Q: The target is the virus tail fiber assembly protein lambda gpK from Pseudomonas jessenii: MKAQQLIDASREVSRLRAVADYNIKPLQDAVGLDEADAEDLTALKLWKKYRVAISKVEAQPEYPMKIDWPSLSE

The starting design is a 92-residue minibinder: MSEDEKLVRSAKELISMMAQPVLDYADDGDAEDVKDAVGEFKIEKKAIKVVVEEIDSKELKKMLEILEELEKEDDPDKILKLAKKLKKVVKE

In silico complex, binder last:
């Protein structure tokens, strides 16, 4: 059923967004305080790219039936 | 459990998952962050609306109604009150 697949996909989106937000927040705080070093800026960019990719899974042609989930290691 | 009951349970679990950051900000008294958190759940709200359209679930309709009221409300005290209302409904 499409509704169950939408719920399942949305649960994973919500979970992955929370992981990304958890990691972004302290890095963003460091930037705001002018305390971020080069490693912080690199990590922040990586996590923001990941969060953007999560927000775009709805646009995949076979969403919600078949989803290519983003990965940080890729 | 019937397929409809599984779907409603799954949607309620999704709302519970979405609600956690909203409740955390509400406990801190941060109405602006409550509104920002609710605004991030576009994909999730769409999925819940589909379930409400397919299944007449009083509980899901109430939860969705509170989320929609939070999006529209601009009064910080009312925003925090609505967030606490959501907390009660989610915990049921």
């Amino acid at each position: 059923m499409k509704a169950q697949q939408l719920i399942d996909a949305s649960r994973e989106v919500s979970r992955l967004r929370a992981v990304a937000d958890y990691n972004i927040k302290p890095l963003q705080d460091a930037v705001g305080l002018d305390e971020a070093d080069a490693e912080d800026l690199t990590a922040l960019k990586l996590w923001k790219k990941y969060r953007v990719a999560i927000s775009k899974v709805e646009a995949q042609p076979e969403y919600p039936m078949k989803i290519d989930w983003p990965s940080l290691s890729e | 459990m019937s397929e409809d009951e599984k779907l409603v349970r799954s949607a309620k679990e999704l709302i519970s998952m979405m609600a956690q950051p909203v409740l955390d900000y509400a406990d801190d008294g941060d109405a602006e962050d409550v509104k920002d958190a609710v605004g991030e759940f576009k994909i999730e709200k769409k999925a819940i609306k589909v379930v409400v359209e397919e299944i007449d679930s009083k509980e899901l309709k109430k939860m969705l109604e509170i989320l929609e009221e939070l999006e529209k409300e601009d009064d910080p005290d009312k925003i925090l009150k609505l967030a606490k209302k959501l907390k009660k409904v989610v915990k049921e």

Where do they meet?

A: Binder helices 1 and 2 lie against a mostly helical site. The target offers nonpolar A3, L6, I7 and V13, small polar S10 and S14, and charged R11, R17, D21 and E58. All structures and binding outcomes here are predictions, not measurements.

Q: With the start as the working design, what does E40Q+I43Y+A47Y do?

A: Binder E40 touches target R17, I43 rests on target S10, V13 and E58, and A47 on target L6 and I7. The variant underperforms heavily in silico. No reliable pose emerges; two tyrosines may be too bulky for this face.

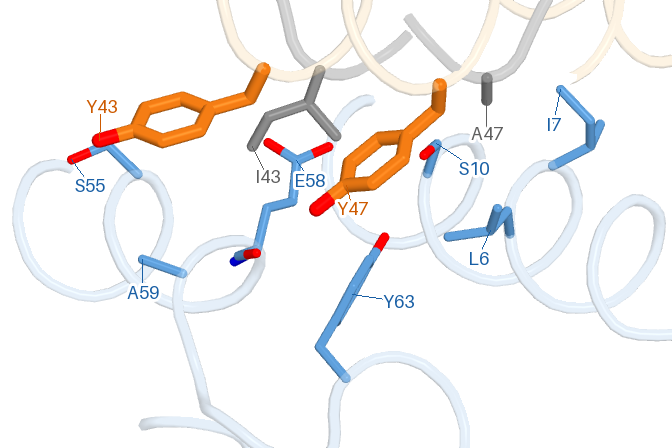
A47Y and I43Y, with old side chains gray, new ones orange and target residues, including L6, I7, S10 and E58, blue. Only one of the repeated predictions is pictured each time, with dashes for its possible hydrogen bonds; the text counts only contacts that most of the models share.

Q: And E44Y+A47M?

A: Binder E44 lies against target S10 and S14 and forms a salt bridge with R17; A47 covers target L6 and I7. This pair underperforms in silico. The pose shifts, with Y44 on target S14 and M47 on target S10, V13 and E58. Salt bridges to target R17 and R11 disappear, a plausible cost.

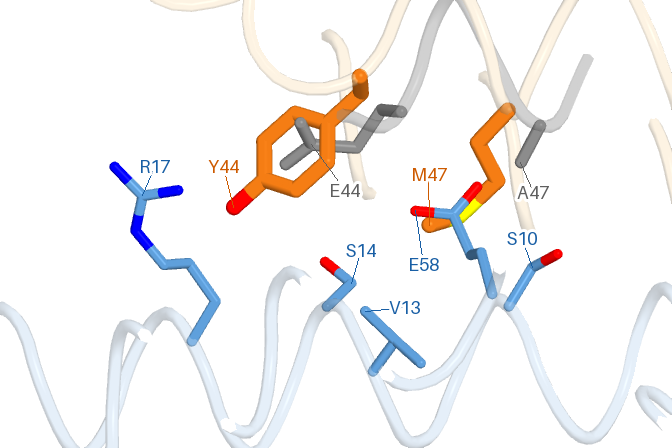
A47M and E44Y near target S10, V13, S14, R17 and E58, with the old binder laid onto the new pose.

Q: What about S10D+L14V?

A: Binder S10 hydrogen-bonds to target Q4, and L14 sits on target S10 and R11. The variant outperforms the start in silico and becomes the working design. D10 keeps the hydrogen bond and adds a salt bridge to target R11, while V14 keeps leucine's partners. The new charge pair may outweigh repulsion from nearby target D8, though neither mutation is tested alone.

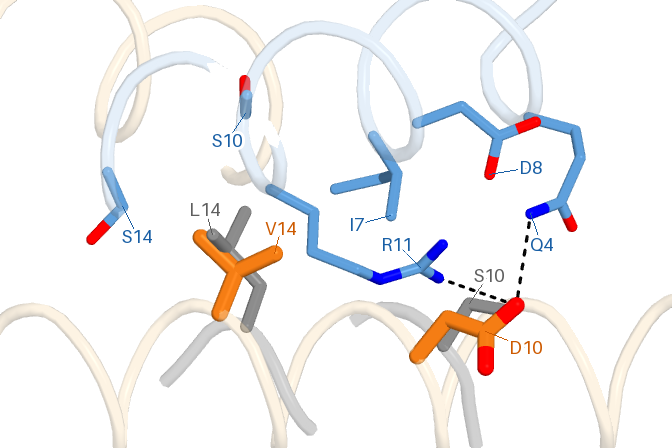
S10D and L14V with target Q4, D8, S10 and R11.

Q: How does R9E+E40D+E65K fare?

A: Binder R9 and E65 have no lasting target contact. E40 hydrogen-bonds through its backbone to target R17 and sits near the like-charged target D21. In silico the result is a tie, so the working design stays. D40 keeps the backbone bond and avoids that acid but stops packing against target R17, changes that may cancel.

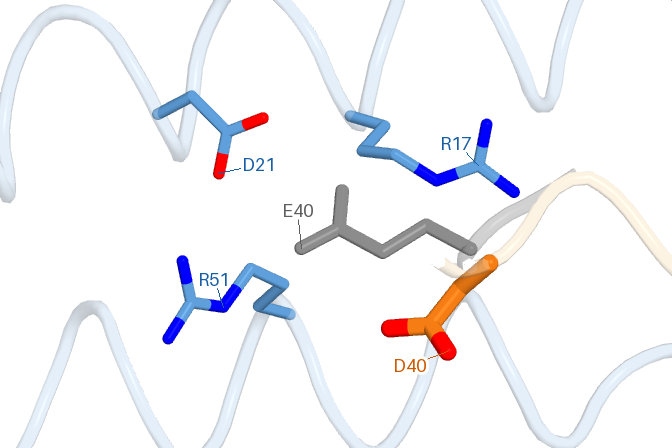
E40D with target R17, D21 and R51.

Q: What happens with D10A+E13D+E44Q?

A: Binder D10 and E13 both pair with target R11, and E44 with target R17. The variant underperforms in silico. D13 holds its salt bridge, but A10 only grazes the target, and Q44 hydrogen-bonds to target S14 without the bridge to R17. Removing two acids opposite arginines probably hurts.

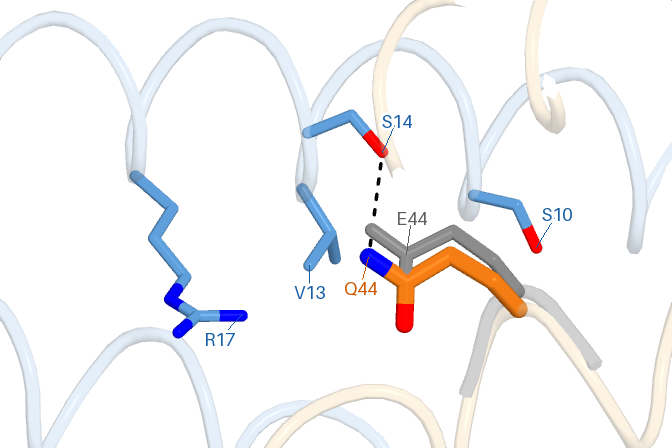
E44Q with target S10, V13, S14 and R17.

Q: And E40D+I43G?

A: Binder E40 contacts target R17, while I43 now rests on target V13, S55 and E58. In silico, this underperforms the working design. D40 keeps the same contacts, but G43 hardly reaches the target, and binder K46 loses its bridge to target E58. Glycine removes nonpolar surface and tends to loosen helices, making it the likelier cause.

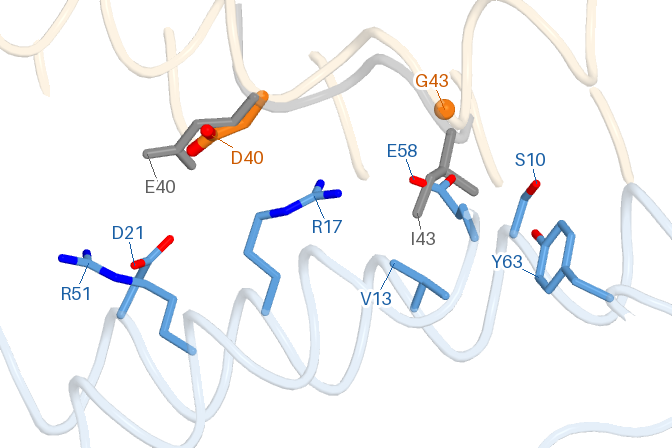
I43G and E40D with target V13, R17, D21 and E58.

Q: What does P21A+E40D+L70M do?

A: Of these binder residues, only E40 steadily touches the target, at R17 and close to D21. The variant outperforms in silico and is carried forward. D40 holds target R17 without the nearby like charge. Binder Y25 and E44 gain hydrogen bonds to target D21 and S14 respectively, and binder D28 reaches target K25. Since E40D brings no gain in the earlier combinations, replacing proline may help by regularizing helix 1, but no variant isolates that.

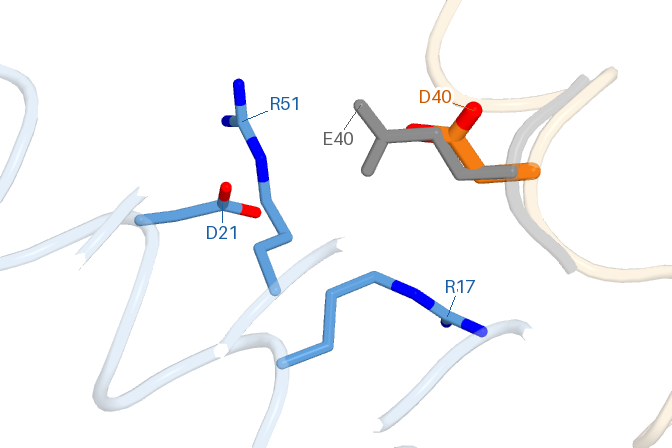
E40D beside target R17, D21 and R51.

Q: How about E13Q+V50I?

A: Binder E13 pairs with target R11, and V50 touches target A3 and L6. This one matches the working design in silico and is not kept. Q13 only brushes target R11 and I50 retains target L6. Binder M17 regains contact with target R11, perhaps offsetting the lost salt bridge.

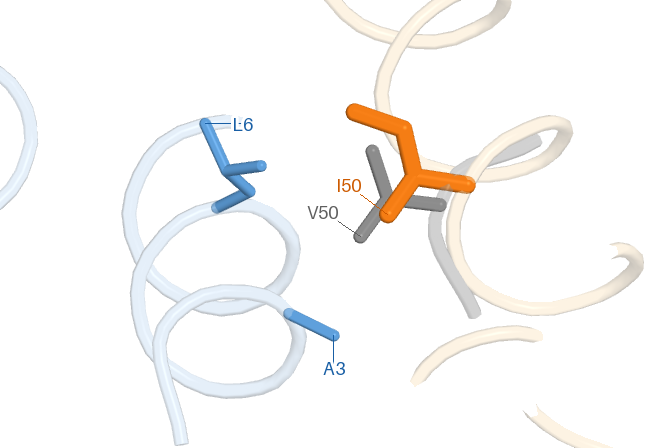
V50I with target A3 and L6.

Q: And A11I+E44N?

A: Binder A11 sits on target I7, while E44 engages target S10, S14 and R17. The variant underperforms by a wide margin in silico. I11 still touches target I7, and N44 hydrogen-bonds to both serines but loses the salt bridge. That loss or crowding at binder position 11 could matter, though D40 now pairs with target R17, so the contacts do not fully explain the drop.

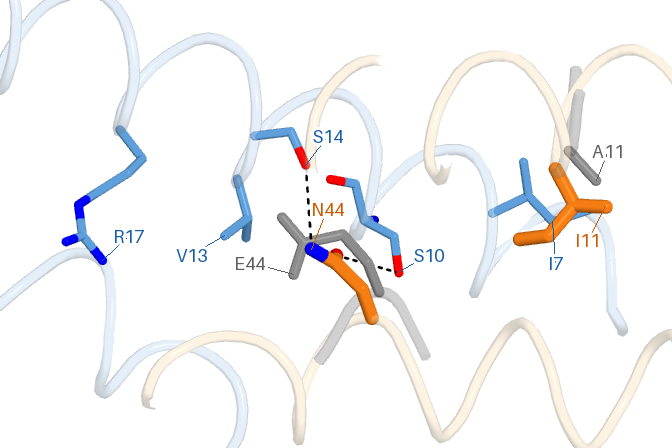
E44N and A11I with target I7, S10, S14 and R17.

Q: What comes of D10W+A11W+E54I?

A: Binder D10 engages target Q4 and R11, A11 meets target I7, and E54 skims target M1 and A3. In silico the variant underperforms severely, with no dependable pose. Adjacent tryptophans probably overfill the space while also removing a charge pair.

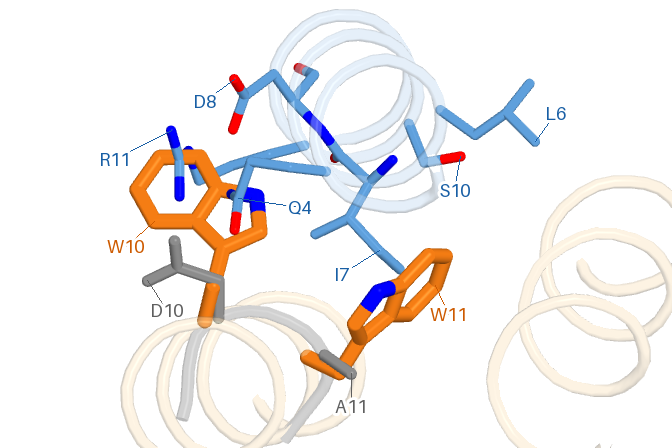
D10W and A11W laid onto the earlier design's pose, near target Q4, I7, D8 and R11.

Q: And V14R+I43S+K46H?

A: Binder V14 lies on target S10 and R11, I43 on target V13 and E58, and K46 pairs with that glutamate. This combination greatly underperforms in silico. Its placement is too uncertain to read contacts, but an arginine facing target R11, lost nonpolar packing and a lost positive charge could each contribute.

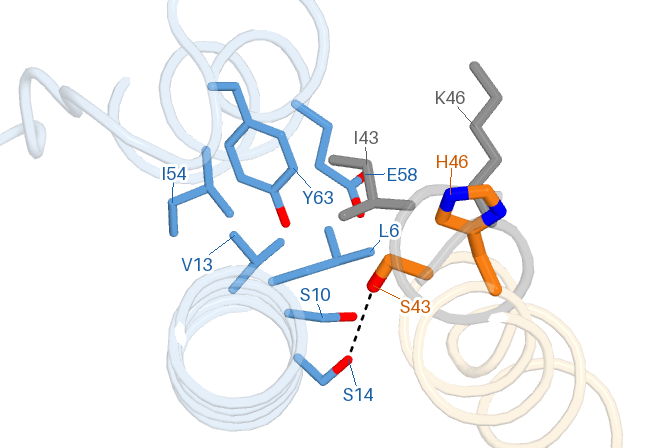
I43S and K46H with target L6, V13, E58 and Y63.

Q: What about F41Q+K45I?

A: Binder F41 grazes target R17, and K45 has no regular partner on the target. The variant outperforms in silico, becoming the working design. Q41 and I45 are just as peripheral, and binder A47 loses contact with target I7. The contacts do not explain the gain.

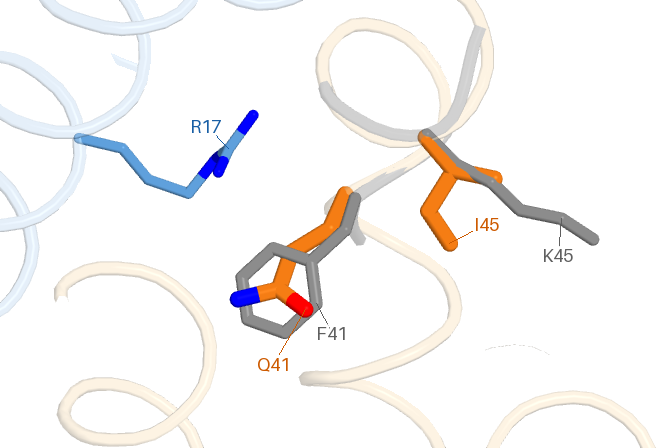
F41Q and K45I with target R17.

Q: How does D24R+K46Y compare?

A: Binder D24 lightly touches target K25, and K46 forms a salt bridge with target E58. The variant comes out level in silico, leaving the working design unchanged. R24 brushes target A18, and Y46 leans on target L6, which may compensate for the lost bridge.

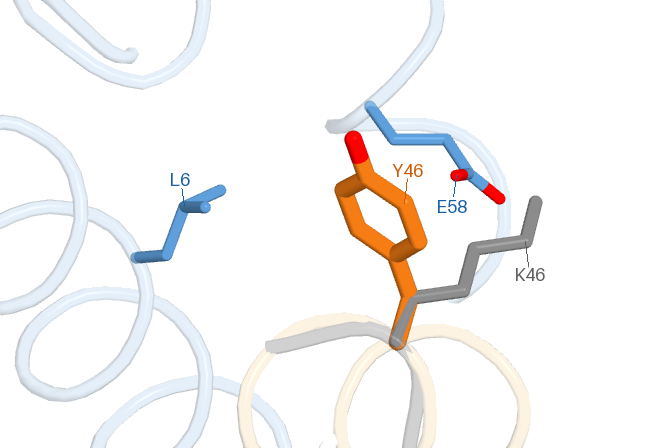
K46Y with target L6 and E58.

Q: And M18E+D40T?

A: Binder M18 just reaches target S14, and D40's backbone bonds to target R17. The pair underperforms in silico. Yet T40 keeps that bond, and E18 gains a hydrogen bond to target S14 and a salt bridge to R17. Binder E44 loses its own bond to that serine, so the two glutamates may compete.

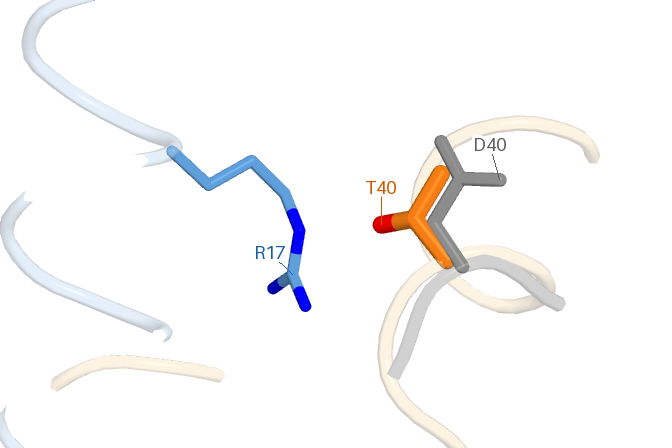
D40T with target R17.

Q: What does E44S+A47F do?

A: Binder E44 engages target S10, S14 and R17, and A47 rests on target L6. In silico, the variant underperforms sharply. S44 hydrogen-bonds to target E58 instead, and F47 touches target L6 and Y63. Binder I43 loses target V13 and K46 loses its salt bridge, suggesting that helix 2 is displaced.

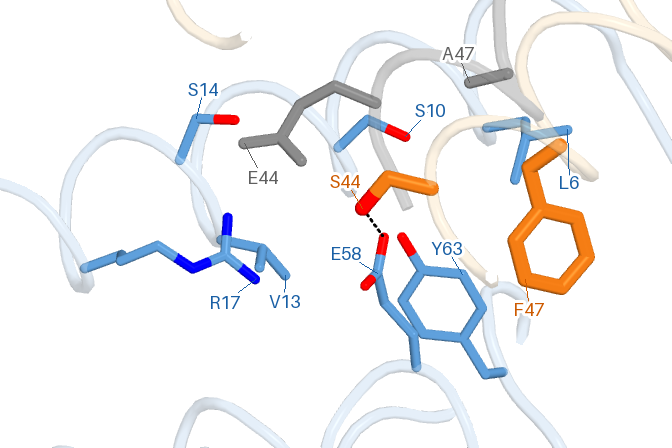
E44S and A47F with target L6, R17, E58 and Y63.

Q: And E44K+A47R?

A: Again, binder E44 starts on the target's two serines and R17, and A47 on target L6. This variant also underperforms greatly in silico. K44 hydrogen-bonds to both serines but pairs with target E58, while R47 contacts target L6, Y63 and the E58 backbone. These new bonds apparently cannot replace the original pairing with target R17 and the lost packing on target V13.

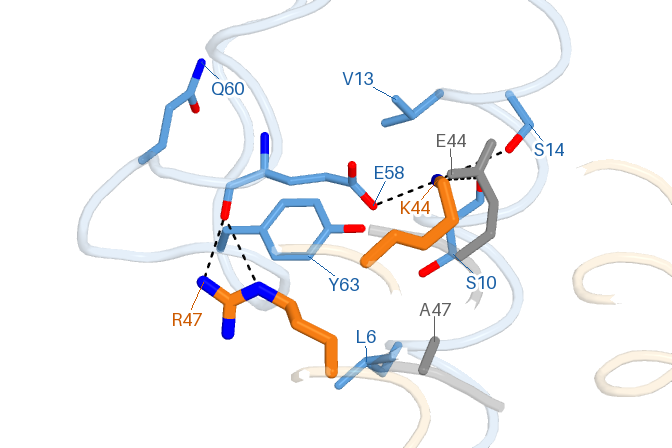
E44K and A47R with target L6, S10, S14, E58 and Y63.

Q: Which design is best overall?

A: The one carrying S10D+L14V+P21A+E40D+F41Q+K45I+L70M, which far outperforms the start in silico and has a confidently predicted interface: MSEDEKLVRDAKEVISMMAQAVLDYADDGDAEDVKDAVGDQKIEIKAIKVVVEEIDSKELKKMLEILEEMEKEDDPDKILKLAKKLKKVVKE

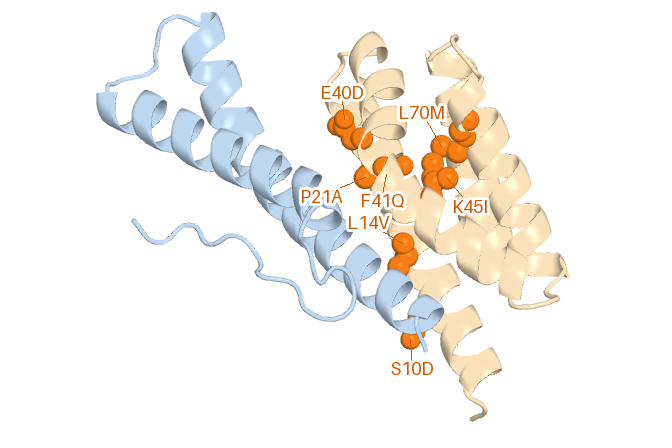
The final complex, with the target pale blue, the binder pale orange and side chains that differ from the start as orange spheres.

Q: What does this target want from a binder?

A: The predictions favor compact nonpolar packing flanked by complementary charges. Binder L7, A11, A47, V50 and V51 cover the target's A3, L6 and I7 patch, I43 meets target V13, and V14 and M17 lie along the target helix around R11. Acids suit binder positions 10 and 44, opposite target R11 and R17. Binder Y25 and D28 extend the interface to target D21 and K25, and position 40 contributes through its backbone. The salt bridges from binder E13 and K46 appear more replaceable.

The predictions disfavor enlarging binder A11 or A47, replacing E44, or swapping I43 for a tiny or aromatic residue. Every variant with such a change underperforms in silico, although each carries other mutations too, so these preferences remain inferences.